# Ranking minibinder variants against a CBS domain-containing protein

The site on this CBS domain-containing protein posed a mixed chemical problem. Nonpolar and aromatic side chains lay among charged and polar groups, so a binder had to cover the greasy surface without stranding its polar neighbours away from water. Nothing here rests on binding measurements: every structure and outcome is a prediction.

Target sequence: MNIAFFLTPKEDVVCETLNSSMRQALERMEKYRYTAIPLIDNKGKYVGTLTEGDLLWKLKDTQEFNFKNTSKILLKEIPRHMNNKPVRINSNMEDLVSLAVNQNFVPVIDDNDVFIGIIKRSDIINYCYRELFDKNCNFTLNMR

Starting binder, 70 residues: MKLTKIEKKALRYSKKALKALEAVFDLAEKDPDQKLDDMEVVTPKMMKKIKKALHYVQKVIRLAMKVAAQ

The predicted pose of the binder on its target:
């Protein structure tokens, strides 16, 4: 199965760059109610996943408890504690399912590590259900 | 038709996977606070069901790979 079928392409993904401000990331996560977003560098390469937890810890470590300064903090300055592991576009379904157990989305990269999109766990779950239901339904009907 | 040992196991886990996936969708349909959308917060209750379903799906995939390797 070609995983490109599940791809949410980069242009449709809420993501940020390392040069985006902490304020911008906070506003994007609030607007879309996201708990994690992909990060890319200035060459478009996937460099990691930014989480609400990463932002919370940065705020806690700031000596002033003041949201005004978040526009001056760049995402490259924020330590990340968990990074979603990517797959390449030619990866197989077993690789996707294995990552989906613990990742809410799977970043997809090309051979040059350039970010081309994500595959959401919900899309993997919907596909697996359709495949298993269709096979079991057809088997049951053929046995009747 | 006579199924091999591996094929019988794969069918058993396929039925378990399907049942577990149905439980995920039933929870999401029944309760609007139980979201399947992974980009938002997924409750611990929903996450437990998702992990159970994916566990069985993994077993099905691995058994299918064993059949193909024979």
């Amino acid at each position: 199965m070609n995983i490109a079928f599940f791809l949410t392409p980069k242009e449709d993904v809420v993501c940020e760059t390392l040069n985006s401000s902490m304020r911008q990331a906070l506003e994007r996560m609030e607007k879309y109610r996201y708990t994690a977003i992909p990060l890319i560098d200035n060459k478009g390469k996937y460099v990691g996943t930014l989480t609400e937890g990463d932002l919370l810890w940065k705020l806690k470590d700031t000596q002033e408890f003041n949201f005004k300064n978040t526009s001056k903090i760049l995402l490259k300055e924020i330590p990340r504690h968990m990074n979603n592991k990517p797959v390449r576009i030619n990866s197989n379904m077993e690789d996707l399912v294995s990552l989906a157990v613990n990742q809410n989305f799977v970043p997809v990269i090309d051979d040059n590590d350039v970010f081309i999109g994500i595959i959401k766990r919900s899309d993997i779950i919907n596909y697996c259900y359709r495949e298993l239901f269709d096979k079991n339904c057809n088997f049951t009907l053929n046995m009747r | 038709m006579k199924l091999t040992k591996i094929e019988k196991k794969a069918l058993r886990y396929s039925k378990k996977a399907l049942k577990a996936l149905e439980a995920v969708f039933d929870l999401a349909e029944k309760d609007p606070d139980q979201k399947l959308d992974d980009m938002e917060v997924v409750t611990p209750k929903m996450m437990k069901k998702i992990k159970k379903a994916l566990h069985y799906v993994q077993k099905v995939i691995r058994l299918a790979m064993k059949v193909a390797a024979q």

The binder met the target with two helices and the loop between them. Each trial began from the best design so far, and only improvements were carried forward. Target residues are labelled as such; all others are the binder's.

## The helical faces and their connecting loop

Trial 1 put lysine in place of Met65, which grazed target Glu94 from the second helix. This variant was expected to bind far more tightly than the start. Lys65 formed a salt bridge with that glutamate, suggesting that a positive charge suited this spot better than a neutral thioether. The replacement was kept.

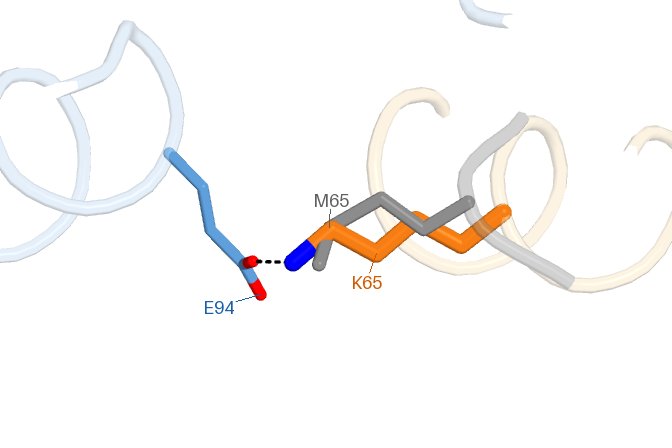
Lysine in place of Met65 beside target Glu94, with the old side chain gray, the new one orange and the target blue. Each close-up shows one of several predicted models, with close polar atoms joined by dashes; only those that persist from model to model count as bonds in the text.

Trial 2 combined glycine in place of Ala10, valine in place of Phe25 and arginine in place of Ala68. Neither alanine had a steady target contact, while Phe25, on the first helix, rested against target Ile125, Asn126 and Tyr129. The variant was predicted to bind worse than the best design so far. Val25 retained only the tyrosine contact, Gly10 stayed clear, and Arg68 brushed target Thr140 and Arg144. Losing the ring or loosening the helix with glycine could have been responsible.

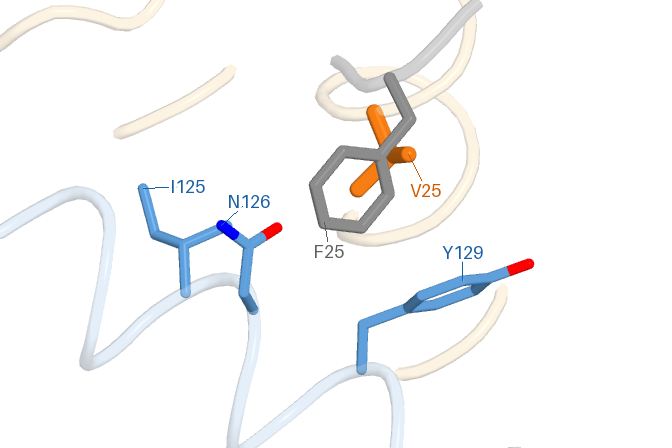
Valine in place of Phe25, with target Ile125, Asn126 and Tyr129.

Trial 3 put alanine in place of Ser14, asparagine in place of Met39 and lysine in place of His55. Ser14 grazed target Leu132 and Asn136, and His55 grazed target Val101. In the loop, Met39 lay against target Tyr34, Phe105 and Ile118 and shared a backbone hydrogen bond with target Thr35. With these swapped in, the binder ended up far weaker in the prediction. It could not be placed reliably on the target, leaving no contacts to explain why.

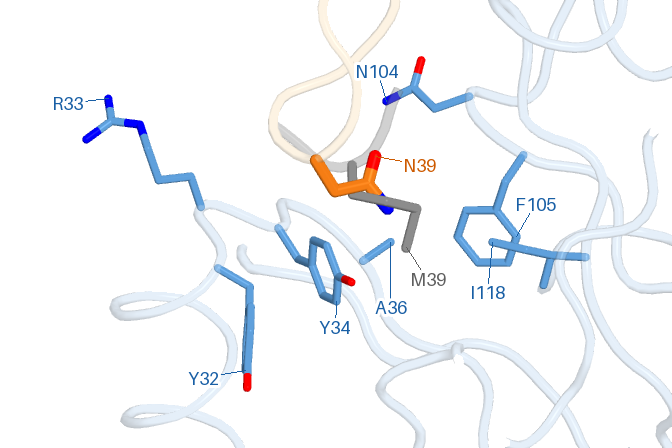
Asparagine in place of Met39, near target Tyr34, Phe105 and Ile118.

Trial 4 used leucine in place of Gln58, which hydrogen-bonded to target Ser98. This second-helix replacement strengthened predicted binding and was carried forward. Leu58 settled against target Val97 and Ser98, so a snug nonpolar fit was apparently worth more than a hydrogen bond for which water could compete.

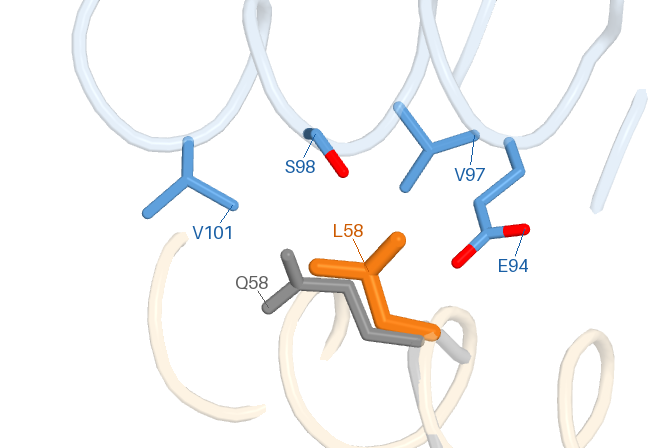
Leucine in place of Gln58, near target Val97 and Ser98.

Trial 5 brought leucine in place of Lys15, tryptophan in place of Leu58 and phenylalanine in place of Ile61. Lys15 just reached target Asn136, Leu58 covered target Val97 and Ser98, and Ile61 met target Met93, Glu94 and Val97. The prediction: binding far down against the best design so far. No dependable bound arrangement emerged. Two bulky rings a helical turn apart may have crowded the interface, but no contacts could confirm that.

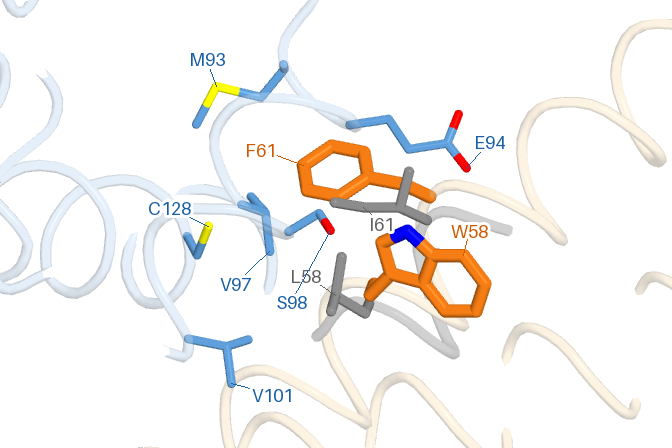
Tryptophan in place of Leu58 and phenylalanine in place of Ile61, near target Met93, Glu94, Val97 and Ser98.

## The loop and the adjoining second helix

Trial 6 put glutamine in place of Glu40, glycine in place of Val41 and glutamate in place of Met47. The old residues touched target Arg33, Thr35 and Arg121, respectively. Tighter binding was expected of this variant, and all three replacements were kept.

Gln40 held its contact and added a hydrogen bond to the backbone of target Tyr32, Gly41 only skimmed target Thr35, and Glu47 formed a salt bridge with target Arg121. A polar partner for that arginine plausibly helped, as might a more pliable loop, but the contributions could not be separated.

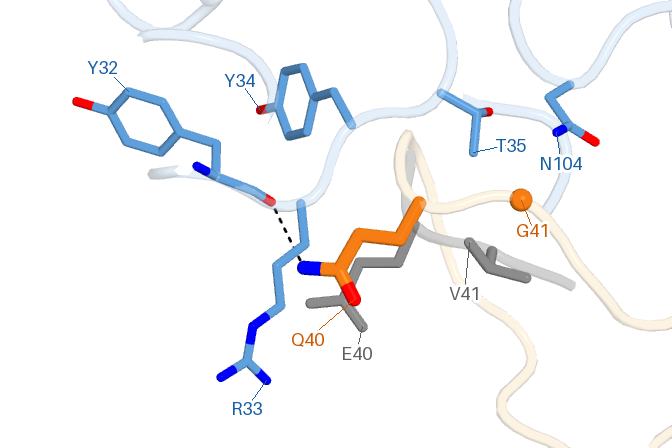
Glutamine in place of Glu40 and glycine in place of Val41, near target Tyr32, Arg33 and Thr35.

Trial 7 tried arginine in place of His55, which scarcely reached target Val101. The variant was predicted to bind about equally well. Arg55 lay more fully against that valine, as did Lys51, but the extra contact apparently added little, and histidine stayed.

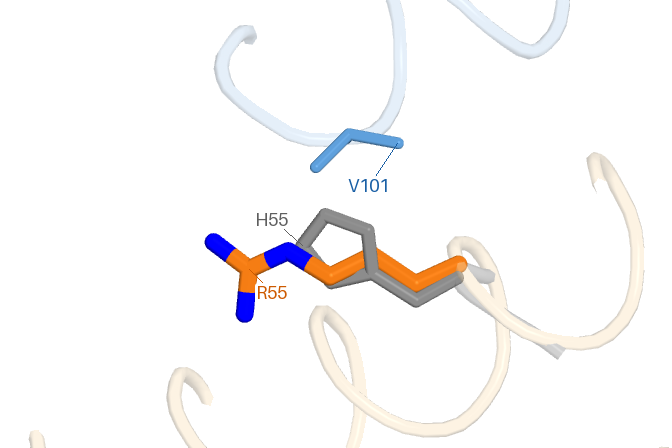
Arginine in place of His55, beside target Val101.

## The target's aromatic and aliphatic patches

Trial 8 combined alanine in place of Leu18, aspartate in place of Glu47 and leucine in place of Ile50. From the first helix, Leu18 touched target Tyr129, Leu132, Phe133 and Asn136. Glu47 paired with target Arg121, and Ile50 met target Arg121 and Ile125. Swapping these in left modelled binding much like that of the best design so far. Ala18 still reached target Leu132 and Phe133, while Asp47 and Leu50 kept their predecessors' partners, which may explain the tolerance.

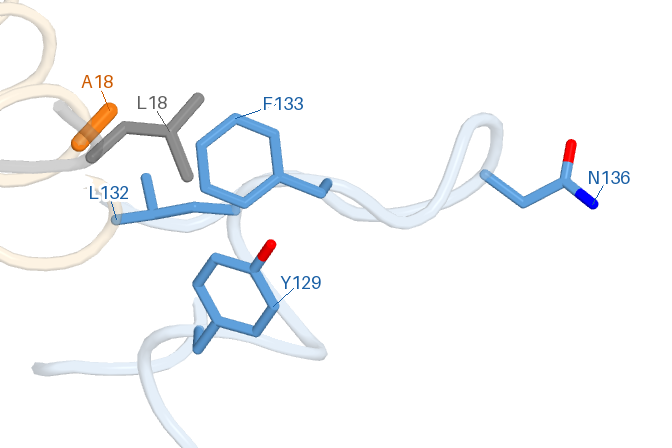
Alanine in place of Leu18, with target Tyr129, Leu132, Phe133 and Asn136.

Trial 9 put tyrosine in place of Phe25, whose ring covered target Ile125, Asn126 and Tyr129. This added hydroxyl left predicted binding about as it was. Tyr25 hydrogen-bonded to the asparagine and stayed against the target tyrosine but lost the isoleucine, perhaps an even trade.

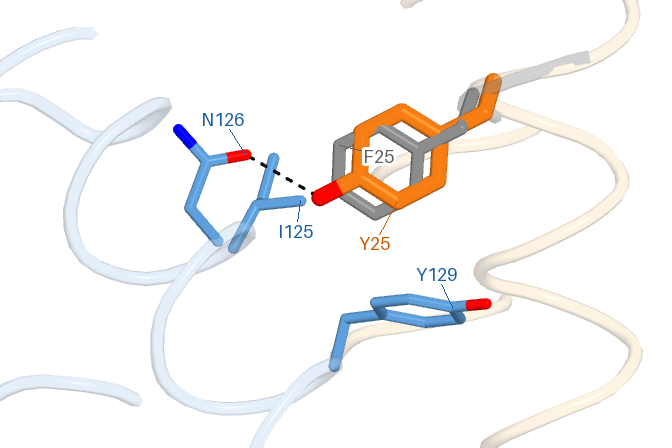
Tyrosine in place of Phe25, with target Ile125, Asn126 and Tyr129.

Trial 10 used valine in place of Leu36, methionine in place of Glu47 and phenylalanine in place of Leu58. The loop's Leu36 touched target Ser122 and Ile125, Glu47 paired with target Arg121, and Leu58 covered target Val97 and Ser98. The computed result: binding down.

Val36 kept the same partners, whereas Met47 touched the arginine without a salt bridge. Phe58 met target Glu94 and Ser98 but left the valine, and Lys51 lost its hydrogen bond to target Asn102. Any of these losses could have outweighed a new salt bridge between Asp37 and target Lys120.

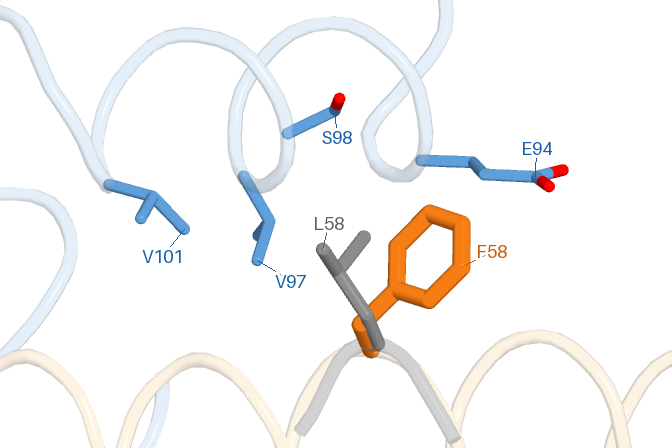
Phenylalanine in place of Leu58, near target Glu94, Val97 and Ser98.

## Polar contacts, the loop and the rim

Trial 11 tested aspartate in place of Glu47 alone, shortening the partner of target Arg121. The variant was expected to bind about as tightly as the best design so far. Asp47 preserved the salt bridge, presumably because the flexible arginine could accommodate either length.

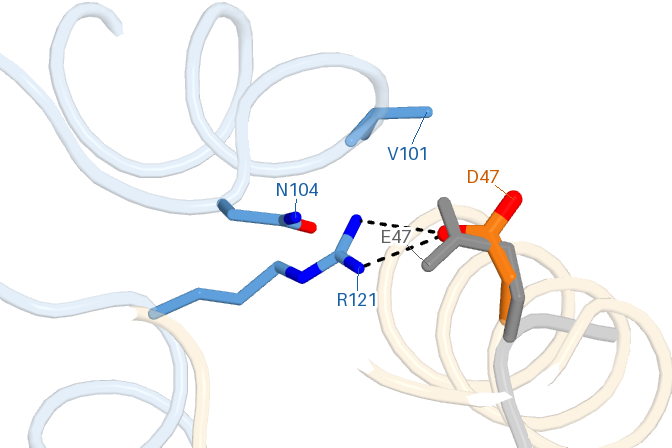
Aspartate in place of Glu47, with target Val101, Asn104 and Arg121.

Trial 12 put phenylalanine in place of Met1, which had no lasting contact with the target. Modelled binding was about equal. Phe1 found no steady partner either, so its ring seemed to offer the interface nothing.

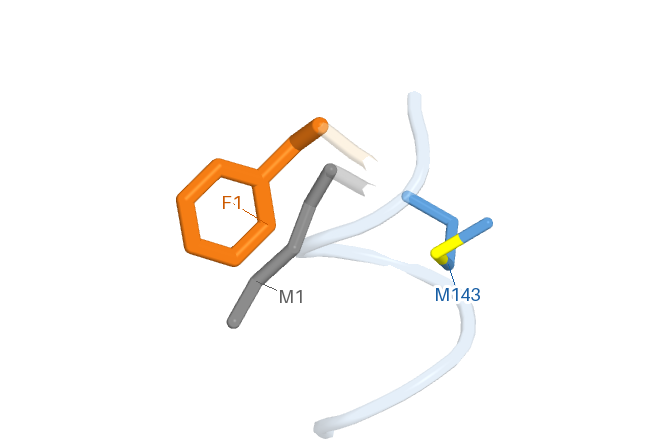
Phenylalanine in place of Met1, with target Met143.

Trial 13 tried serine in place of Gln40, which touched target Arg33 and hydrogen-bonded to the backbone of target Tyr32. With serine swapped in, predicted binding ended up about the same. Ser40 kept the arginine contact but lost the hydrogen bond, suggesting that this bond contributed little.

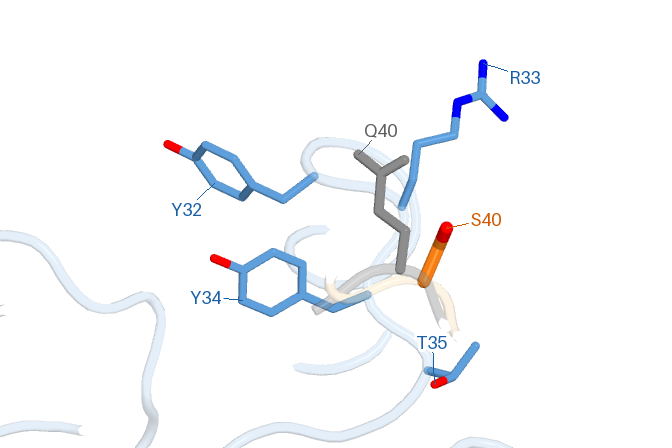
Serine in place of Gln40, near target Tyr32 and Arg33.

Trial 14 used arginine in place of Val60, which grazed target Leu132. This second-helix replacement left computed binding essentially unchanged. Arg60 leaned on the leucine but brought its charge near target Lys135, so repulsion may have cancelled the added packing.

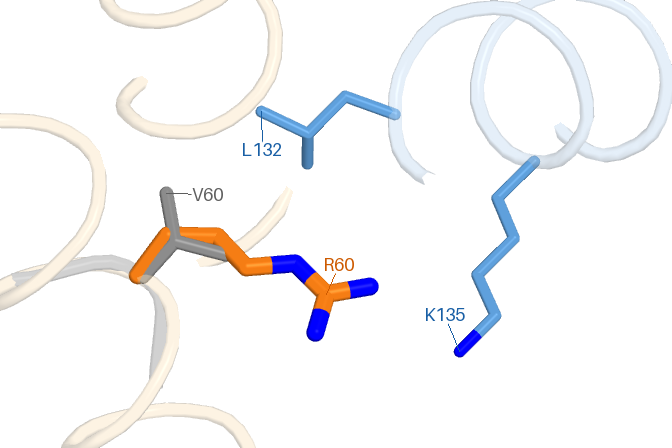
Arginine in place of Val60, with target Leu132 and Lys135.

Trial 15 isolated asparagine in place of Met39, the loop residue against target Tyr34, Phe105 and Ile118. The prediction: binding flat. Asn39 kept the tyrosine contact and the backbone hydrogen bond to target Thr35, though the other packing vanished and Gln40 lost its hydrogen bond. Backbone pairing may have mattered more here than the side chain. This replacement alone thus seemed an unlikely cause of trial 3's large predicted drop, although the surrounding design had since changed.

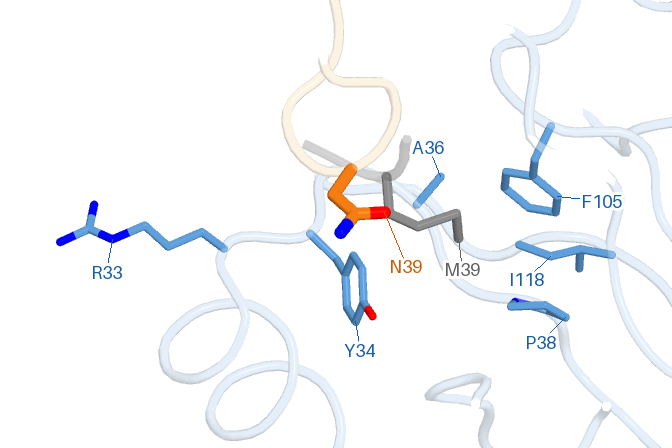
Asparagine in place of Met39, near target Tyr34, Phe105 and Ile118.

Trial 16 put glutamine in place of Glu47, removing the charge paired with target Arg121. About equally tight binding was expected. Gln47 hydrogen-bonded to that arginine and to the backbone of target Val101, while Lys51 lost its bond to target Asn102. A neutral polar partner could apparently stand in for the salt bridge.

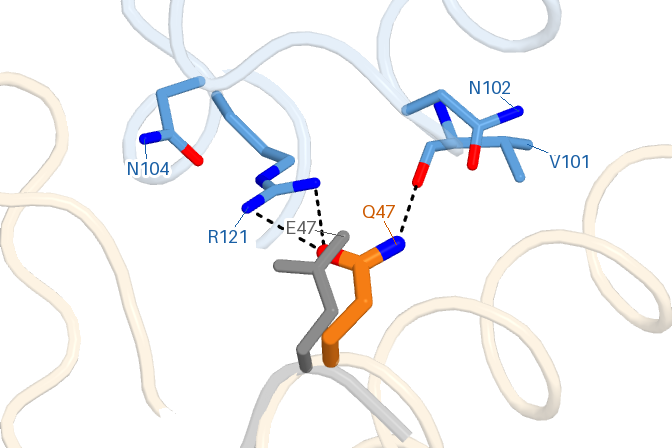
Glutamine in place of Glu47, near target Val101, Asn102 and Arg121.

## The first helix around target Tyr129

Trial 17 tried valine in place of Leu18, which touched target Tyr129, Leu132, Phe133 and Asn136. The variant was predicted to bind about as well as the best design so far. Val18 retained target Leu132 and Phe133, and Glu22 gained a hydrogen bond to target Tyr129. As with alanine, leucine's full reach seemed dispensable.

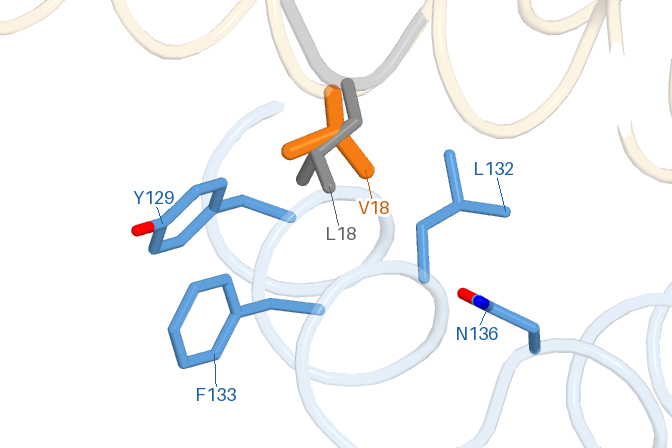
Valine in place of Leu18, with target Tyr129, Leu132, Phe133 and Asn136.

Trial 18 put phenylalanine in place of Leu21, which rested on target Cys128 and Tyr129. With the ring swapped in, modelled binding ended up much the same. Phe21 also reached target Ile125 and Leu132, but Glu22 lost its packing against target Tyr129, as did Phe25 against target Asn126, possibly offsetting the gain.

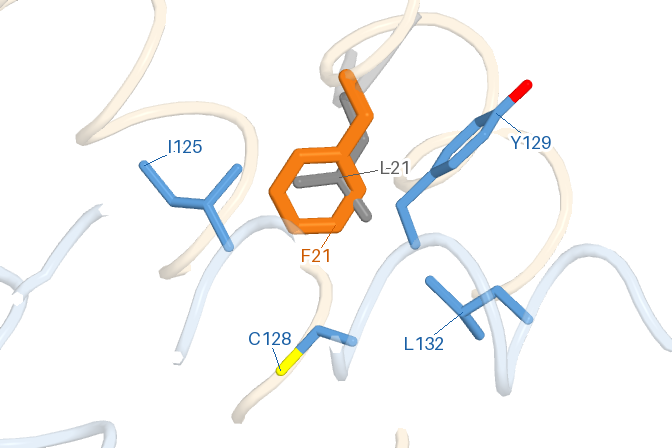
Phenylalanine in place of Leu21, with target Ile125, Cys128, Tyr129 and Leu132.

## The whole interface

The best design overall came from trial 6 and was predicted to bind far better than the start. It carried the replacements Gln40, Gly41, Glu47, Leu58 and Lys65.

Its sequence: MKLTKIEKKALRYSKKALKALEAVFDLAEKDPDQKLDDMQGVTPKMEKKIKKALHYVLKVIRLAKKVAAQ

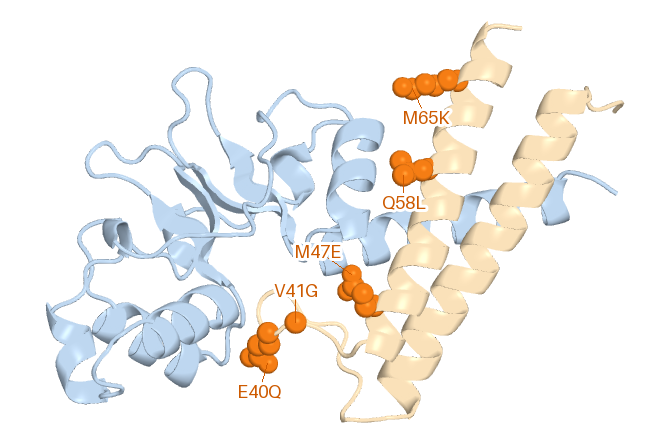
The final complex, with the target pale blue, the binder pale orange and side chains that differ from the start as orange spheres.

The predictions most clearly favored two features of the second helix: a positive side chain at position 65, joining Arg62 at target Glu94, and a medium-sized aliphatic one at 58, joining Leu54, Val57 and Ile61 around target Val97. At binder position 47, glutamate, aspartate and glutamine served about equally as polar partners for target Arg121.

On the first helix, Leu18, Leu21 and Phe25 covered the surface around target Tyr129. The predictions tolerated smaller nonpolar residues at 18, phenylalanine at 21 and either aromatic ring tried at 25. The loop paired its backbone with target Thr35 and accepted smaller polar side chains at 39 and 40.

The predictions disfavored variants with bulky aromatics at 58 or 61, the variant with valine at 25, and the combination of Ala14, Asn39 and Lys55, although all these warnings came from grouped replacements. Adding bulk at 1, 55 or 60 brought no predicted benefit.